Scientist: The target is a thioesterase from Williamsia: MTGMSDHVVTVSLQLRWGDMDVNNHINNVAIARLFEESRVRAGMALLIASGAPPSEDGALIDGGLVVVRQEIEYLASIPYSGDDITSRVWLSRVGTSSFDFGCVLTDPAGAPFAQAETTLVCVDPAGRPVGLGEGVAAAMRDRVEAPVALRSRRP

The starting nanobody, numbered sequentially along its chain, is: QLQLQESGPGLVKPSETLSLTCTVSGGSSSAEMYLWGWIRQPPGKGLEWIGHIDNSLITDYNPSLENRVTISVDTSKNQFSLKLSSVTAADTAVYYCARDDYSGGIYRPFAVRGQGTLVTVSS

Predicted structure:
């Protein structure tokens, strides 16, 4: 990312010594947890900044968000160190009741470790999909950036 | 039942620091992760996320406010606080403290919220 954009949120992630594998690298399950931490820490800035007009507390705020799909590509091993790594998070797609986050994990200099596209669905308290609301969805679409360039799946 | 209650001055002069405390009382939940946060709603506008702090004291702040915001925890009093420095009239809003829950693969932003407290920035 060469320019500043409030469409992309950057967070620093702390590595945990206990997440190392026998090769002194952060294991693949822990990398999925780092993506999760990224979404939880960055997601509200992206979702609230897209804001709807105030109304019945907004379906997005009072509902739950559930991950229904995640695609991860591991680009380089993450060695354990005392330094934080960087995560960049953005909206890459907005549907009626669902949206995608793009996310890239990098070292402090920007060299990529892993990347992901994650689909979340807004649900009501009974766990059923609910719409984002037209105003919220429109505001979110104005902030969409290109999805992570994942490798094509073969038919 | 978990409850959150905001407290602090309702009137703050421009250029001063807005300071609010959220008192946490009641039982716990089964969430795997909690984030303790502040949001606000300026008059006639949508909600604005201010920031949050987790149980490991890692903070994240709205980039538009980060140079003026501090969120901290006092575990001995079951409280967390917001300080927003150098306020202007644009900081007039209803302020809410909240807890986000993550459990069972479901993220519930603002799962528990306080009643909200109006803070007016005025001479």
């Amino acid at each position: 990312m060469t320019g500043m954009s409030d469409h992309v949120v950057t967070v620093s992630l702390q590595l945990r010594w206990g997440d190392m594998d026998v090769n002194n690298h952060i294991n693949n399950v822990a990398i999925a947890r780092l993506f999760e931490e990224s979404r939880v820490r960055a997601g509200m800035a992206l979702l609230i900044a897209s804001g709807a007009p105030p109304s019945e507390d907004g379906a997005l705020i009072d509902g739950g968000l559930v991950v229904v799909r995640q695609e991860i590509e591991y680009l380089a091993s993450i060695p354990y160190s005392g330094d934080d790594i960087t995560s960049r998070v953005w909206l890459s797609r907005v549907g009626t009741s669902s949206f995608d986050f793009g996310c890239v994990l990098t070292d402090p200099a920007g060299a990529p470790f892993a990347q992901a596209e994650t689909t979340l669905v807004c649900v009501d308290p009974a766990g059923r999909p609910v719409g984002l609301g037209e105003g919220v969805a429109a505001a979110m679409r104005d902030r969409v950036e290109a999805p992570v360039a994942l490798r094509s799946r073969r038919p | 039942q978990l409850q959150l209650q905001e407290s602090g001055p309702g009137l703050v002069k421009p250029s001063e620091t807005l300071s609010l405390t959220c008192t946490v009382s009641g039982g716990s939940s089964s969430a795997e992760m909690y984030l303790w946060g502040w949001i606000r709603q300026p008059p006639g506008k949508g909600l604005e996320w201010i920031g949050h702090i987790d149980n490991s004291l890692i903070t994240d702040y709205n980039p538009s406010l980060e140079n003026r915001v501090t969120i901290s925890v006092d575990t001995s009093k079951n409280q967390f606080s917001l300080k927003l420095s150098s306020v202007t009239a644009a900081d007039t809003a209803v302020y809410y403290c909240a807890r986000d829950d993550y459990s069972g693969g479901i993220y519930r932003p603002f799962a528990v919220r306080g009643q909200g407290t109006l803070v007016t920035v005025s001479s």

Every structure and binding outcome here comes from computation, not experiment.

The first step is P109Q, at a CDR3 proline resting against the target's M44. How does it change binding?

Colleague: It erodes predicted binding. The pose shifts, and the glutamine touches the target's M44, L47 and L60 while hydrogen-bonding to the backbone of G43. Those contacts may not make up for losing proline's rigidity.

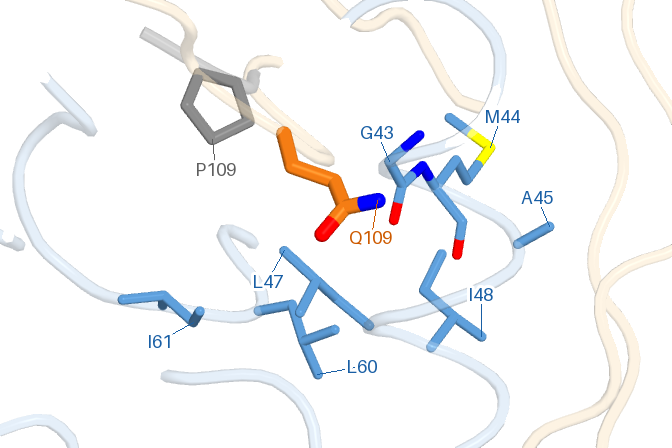
P109Q near target G43, M44, L47 and L60, with the old side chain gray, the new one orange and target residues blue. Each close-up shows one of several predicted models, with close polar atoms joined by dashes; the description keeps to bonds found in a majority of the models.

Scientist: G105L+P109Q pairs that replacement with one at a CDR3 glycine that grazes the target's L65, V66 and V67. Is it an upgrade?

Colleague: No, a large predicted downgrade. No reliable pose emerges, so contacts cannot explain it. Since P109Q alone costs less, the leucine probably adds harm.

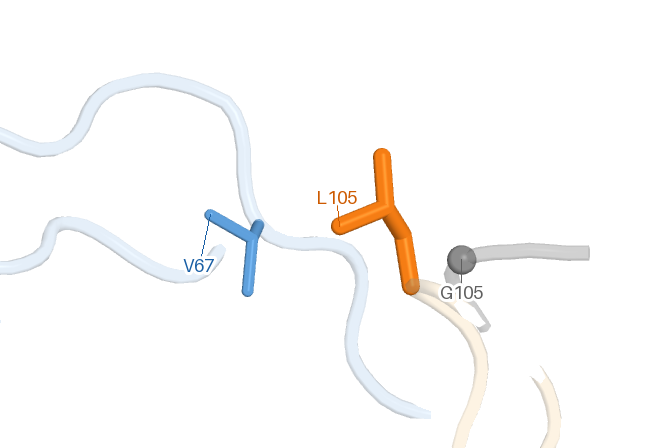
G105L beside target V67.

Scientist: In CDR2, D54 has no stable target contact, while D60 lies against the target's R41 in a salt bridge. What is the expected outcome of D54T+D60E?

Colleague: Likely improved, and this becomes the parent sequence. E60 keeps the salt bridge, and T54 still lacks a steady partner. Binder L35 now meets R41, and binder Y107 trades packing against the target's M44 for a hydrogen bond to its backbone. The longer acid might let the interface settle differently, but neither replacement can be credited alone.

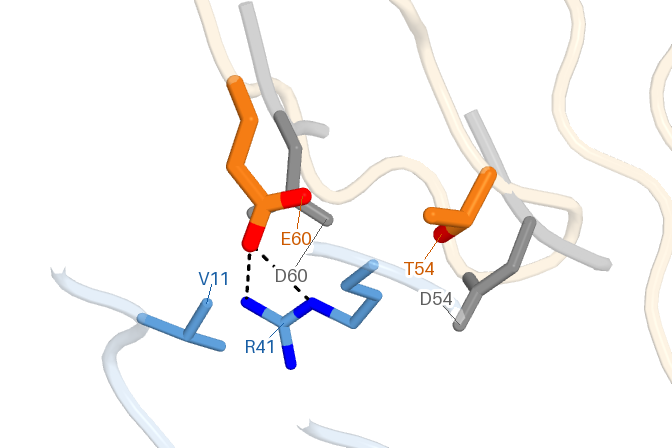
D54T+D60E with target V11 and R41.

Scientist: Binder G105 now skims the target's L65 and V66, and P109 leans on L65. Tell me what G105M+P109M does to affinity.

Colleague: It sharply lowers predicted affinity. In a shifted pose, M105 makes a backbone hydrogen bond with the target's V67, and M109 touches its M44 and L60. Binder Y102 loses its hydrogen bond to the target's E36. Glycine and proline both have distinctive backbone preferences, so replacing them may reshape the loop.

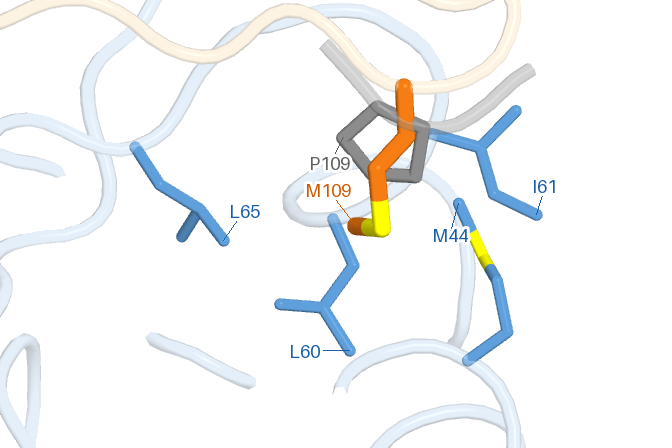
P109M among target M44, L60, I61 and L65.

Scientist: In CDR3, Y102 hydrogen-bonds to the target's E36 and lies against both E36 and V40, while G105 has only its glancing contacts. How does Y102W+G105S change binding?

Colleague: It weakens modelled binding. W102 keeps V40 but loses E36, S105 adds no contact, and binder Y107 loses several. Removing the tyrosine hydroxyl is a plausible cause, though the serine may contribute.

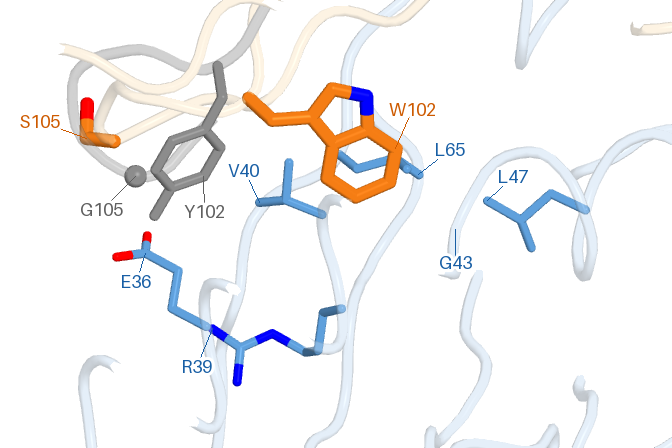
Y102W+G105S with target E36, V40 and L65.

Scientist: Is E60R an upgrade? It replaces the binder glutamate paired with the target's R41.

Colleague: No, a steep computed downgrade. The pose moves, and R60 instead forms a salt bridge with the target's E37 and touches V40. Binder L35 and H52 both lose R41. Repulsion between the arginines probably disrupts that patch.

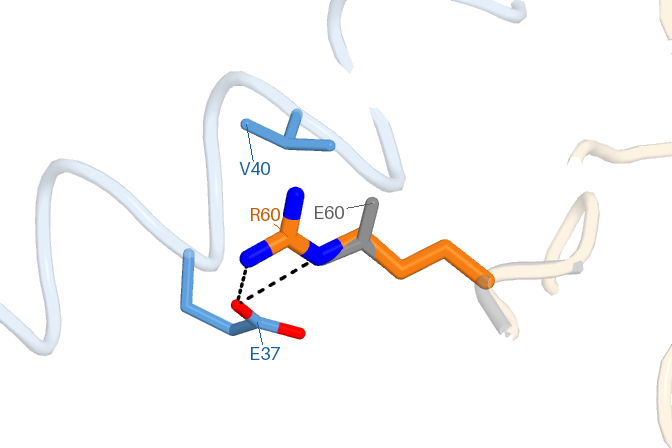
E60R near target E37 and V40, with the old binder laid onto the new pose.

Scientist: What is expected of E60K, with lysine replacing that same partner of R41?

Colleague: Binding is likely much impaired relative to the parent sequence. The pose is too uncertain to read, but both positive side chains fare badly, suggesting that this position needs to complement R41's charge.

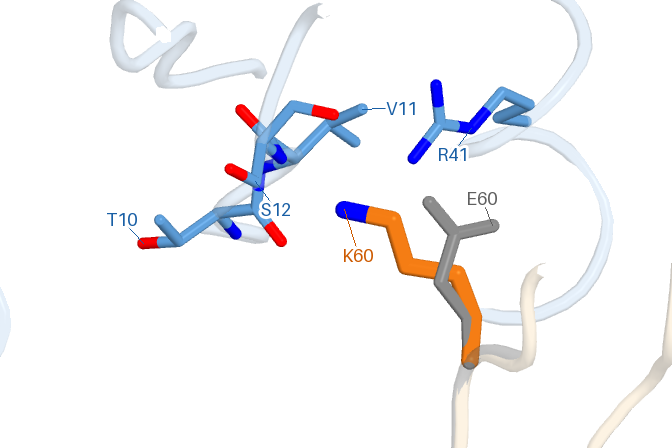
E60K laid onto the earlier design's pose, near target T10, V11, S12 and R41.

Scientist: Binder Y102 bonds to the target's E36. Binder Y107 touches V40, G43 and L65, hydrogen-bonds to the M44 backbone and pairs its own backbone with L65. What does Y102Q+Y107M do to affinity?

Colleague: It is predicted to lower it greatly. Q102 still bonds to E36, and M107 keeps V40 and the L65 pairing but loses G43 and M44. Binder E32 also comes near the like-charged E36. Flexible chains may fill these sites less well than rings, though the two effects cannot be separated.

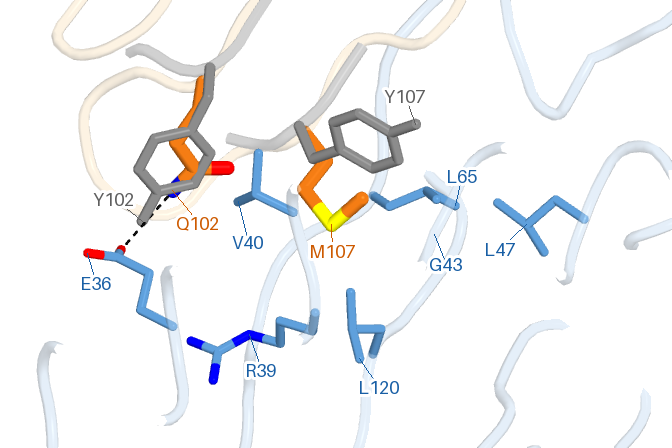
Y102Q+Y107M with target E36, V40, G43 and L65.

Scientist: In CDR3, G105 brushes the target's L65 and V66, and R108 just reaches its G63 and G64. How does G105L+R108S change binding?

Colleague: It severely erodes predicted binding, leaving no trustworthy pose. Leucine at 105 again accompanies a large loss, perhaps by restricting the loop, but losing the arginine could matter too.

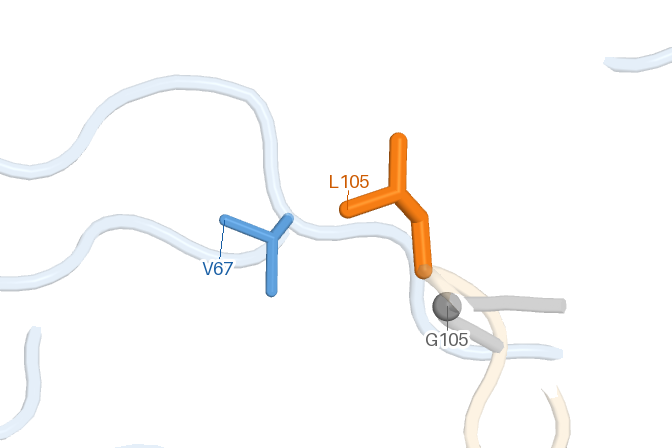
G105L next to target V67.

Scientist: Is G105N+R108Q, which puts amides at those same lightly engaged positions, an upgrade?

Colleague: No, a major downgrade in the prediction. N105 gains a hydrogen bond to the target's V67 backbone, and Q108 stays peripheral. However, binder Y107 loses V40 and its bond to M44, and binder L35 loses R41. These positions may matter more for placing their neighbours than for their own contacts.

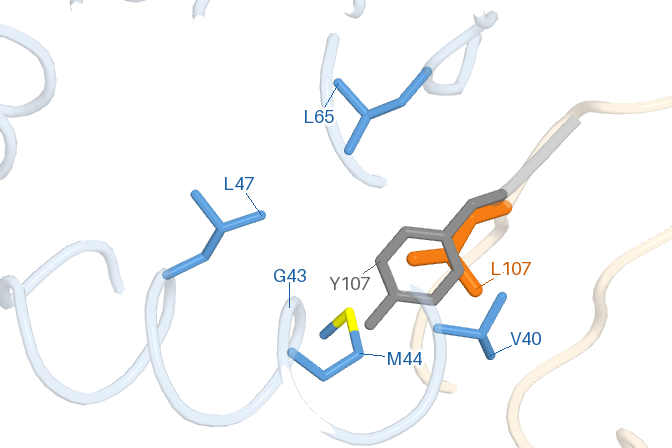
G105N beside target V66 and V67.

Scientist: Binder H52 rests against the target's R41, while Y107 spans V40, G43, M44 and L65. What is the expected outcome of H52E+Y107L?

Colleague: Likely far worse than the parent sequence, with no dependable pose to inspect. An acid near R41 looks chemically reasonable, so the missing ring at 107 is a suspect, but either replacement could be responsible.

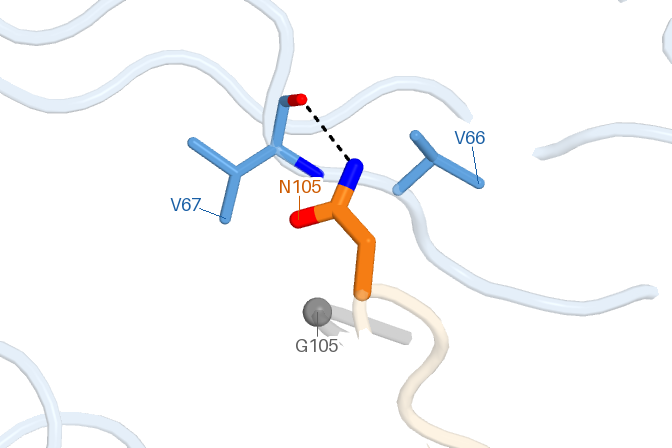
G105N, from the preceding step, with target V66 and V67.

Scientist: F110 in CDR3 nestles among the target's M44, I48 and L60. Tell me what F110W does to affinity.

Colleague: It lowers computed affinity. W110 keeps M44 and I48 but exchanges L60 for I61. The pose shifts, and binder M33 and Y102 lose the target's V40, although binder R113 gains a salt bridge to its D62. The larger ring may be too bulky for this hydrophobic patch.

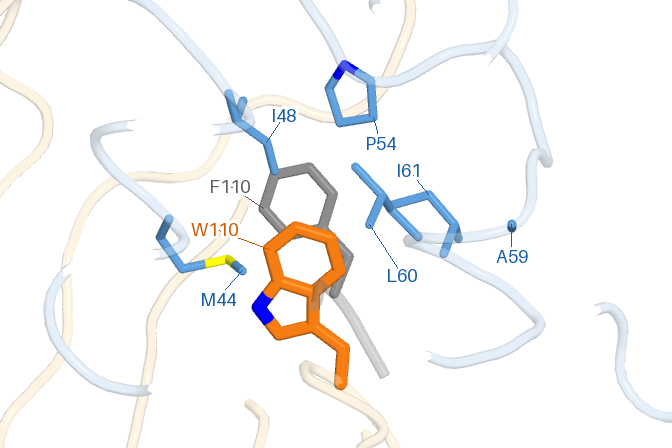
F110W among target M44, I48, L60 and I61.

Scientist: Y107F removes the hydroxyl from the binder tyrosine that bonds to the target's M44 backbone and touches V40, G43 and L65. How does it change binding?

Colleague: It boosts predicted binding and joins the parent sequence. F107 keeps V40, L65 and the backbone pairing while giving up G43 and the M44 bond. No new contact explains the gain. Perhaps burying the hydroxyl costs more than its hydrogen bond returns.

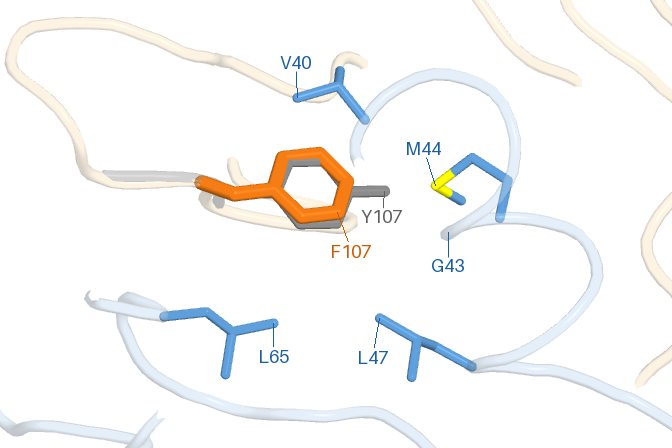
Y107F with target V40, G43, M44 and L65.

Scientist: Binder E60 pairs with the target's R41, and F110 contacts its M44, I48 and L60. Is E60D+F110L an upgrade?

Colleague: Yes, a predicted upgrade, and both replacements carry forward. The restored D60 keeps the salt bridge. In a shifted pose, L110 touches the target's M44, P54, A59 and L60 and makes a backbone hydrogen bond with A59. The binder's framework residues L47 and R113 also reach P54. The smaller leucine may let this target loop fit closer, though its effect is not isolated.

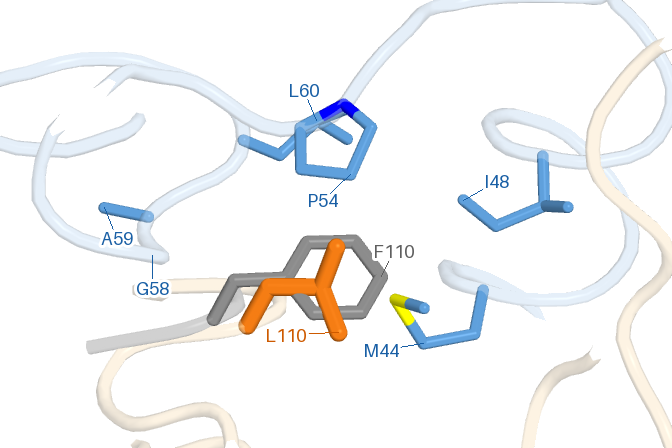
F110L among target M44, P54, A59 and L60.

Scientist: Binder T54 only grazes the target's R41, while L110 holds M44 and that loop. What is the expected outcome of T54P+L110I?

Colleague: Likely much impaired. P54 in the binder now rests on R41, but I110 loses the loop contacts and the A59 bond, scarcely reaching M44 and I48. Isoleucine's branch next to the backbone may fit poorly, and proline may also distort CDR2.

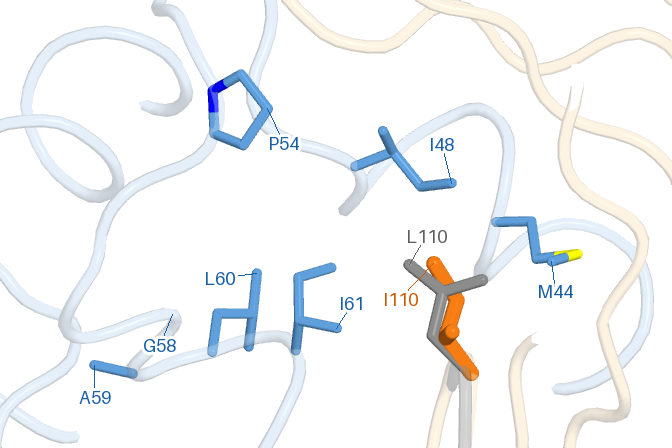
L110I with target M44, I48, P54, A59 and L60.

Scientist: Which design is best overall?

Colleague: The one carrying D54T+Y107F+F110L, which has a confident modelled interface and is predicted to bind far better than the start: QLQLQESGPGLVKPSETLSLTCTVSGGSSSAEMYLWGWIRQPPGKGLEWIGHITNSLITDYNPSLENRVTISVDTSKNQFSLKLSSVTAADTAVYYCARDDYSGGIFRPLAVRGQGTLVTVSS

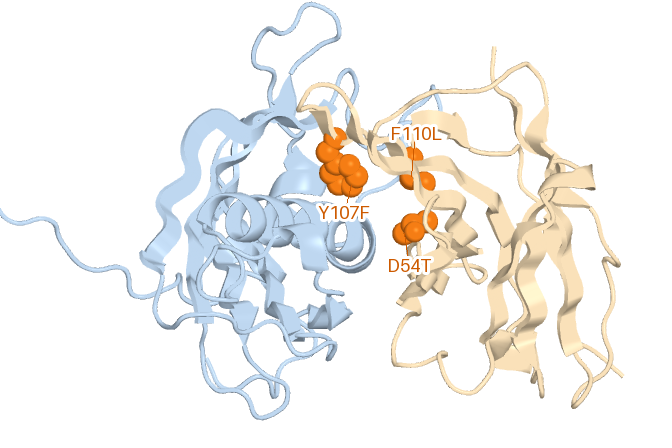
The whole final complex, with the target pale blue, the binder pale orange and side chains that differ from the start as orange spheres.

Scientist: What does this target want from a binder?

Colleague: The predictions favor an acid at binder position 60 facing the target's R41, supported by binder L35 and H52. In CDR3, they favor tyrosine at 102 for the target's E36, phenylalanine at 107 against its V40 and L65, and leucine at 110 between M44 and the loop around A59. The binder's framework L47 and W49 extend that hydrophobic surface, while G105, R108 and P109 are best kept, probably for loop shape.

They disfavor a positive charge at 60, glutamine at 109 and tryptophan at 110. On the weaker evidence of paired replacements, they also argue against larger residues at 105, nonaromatic side chains at 107 and isoleucine at 110.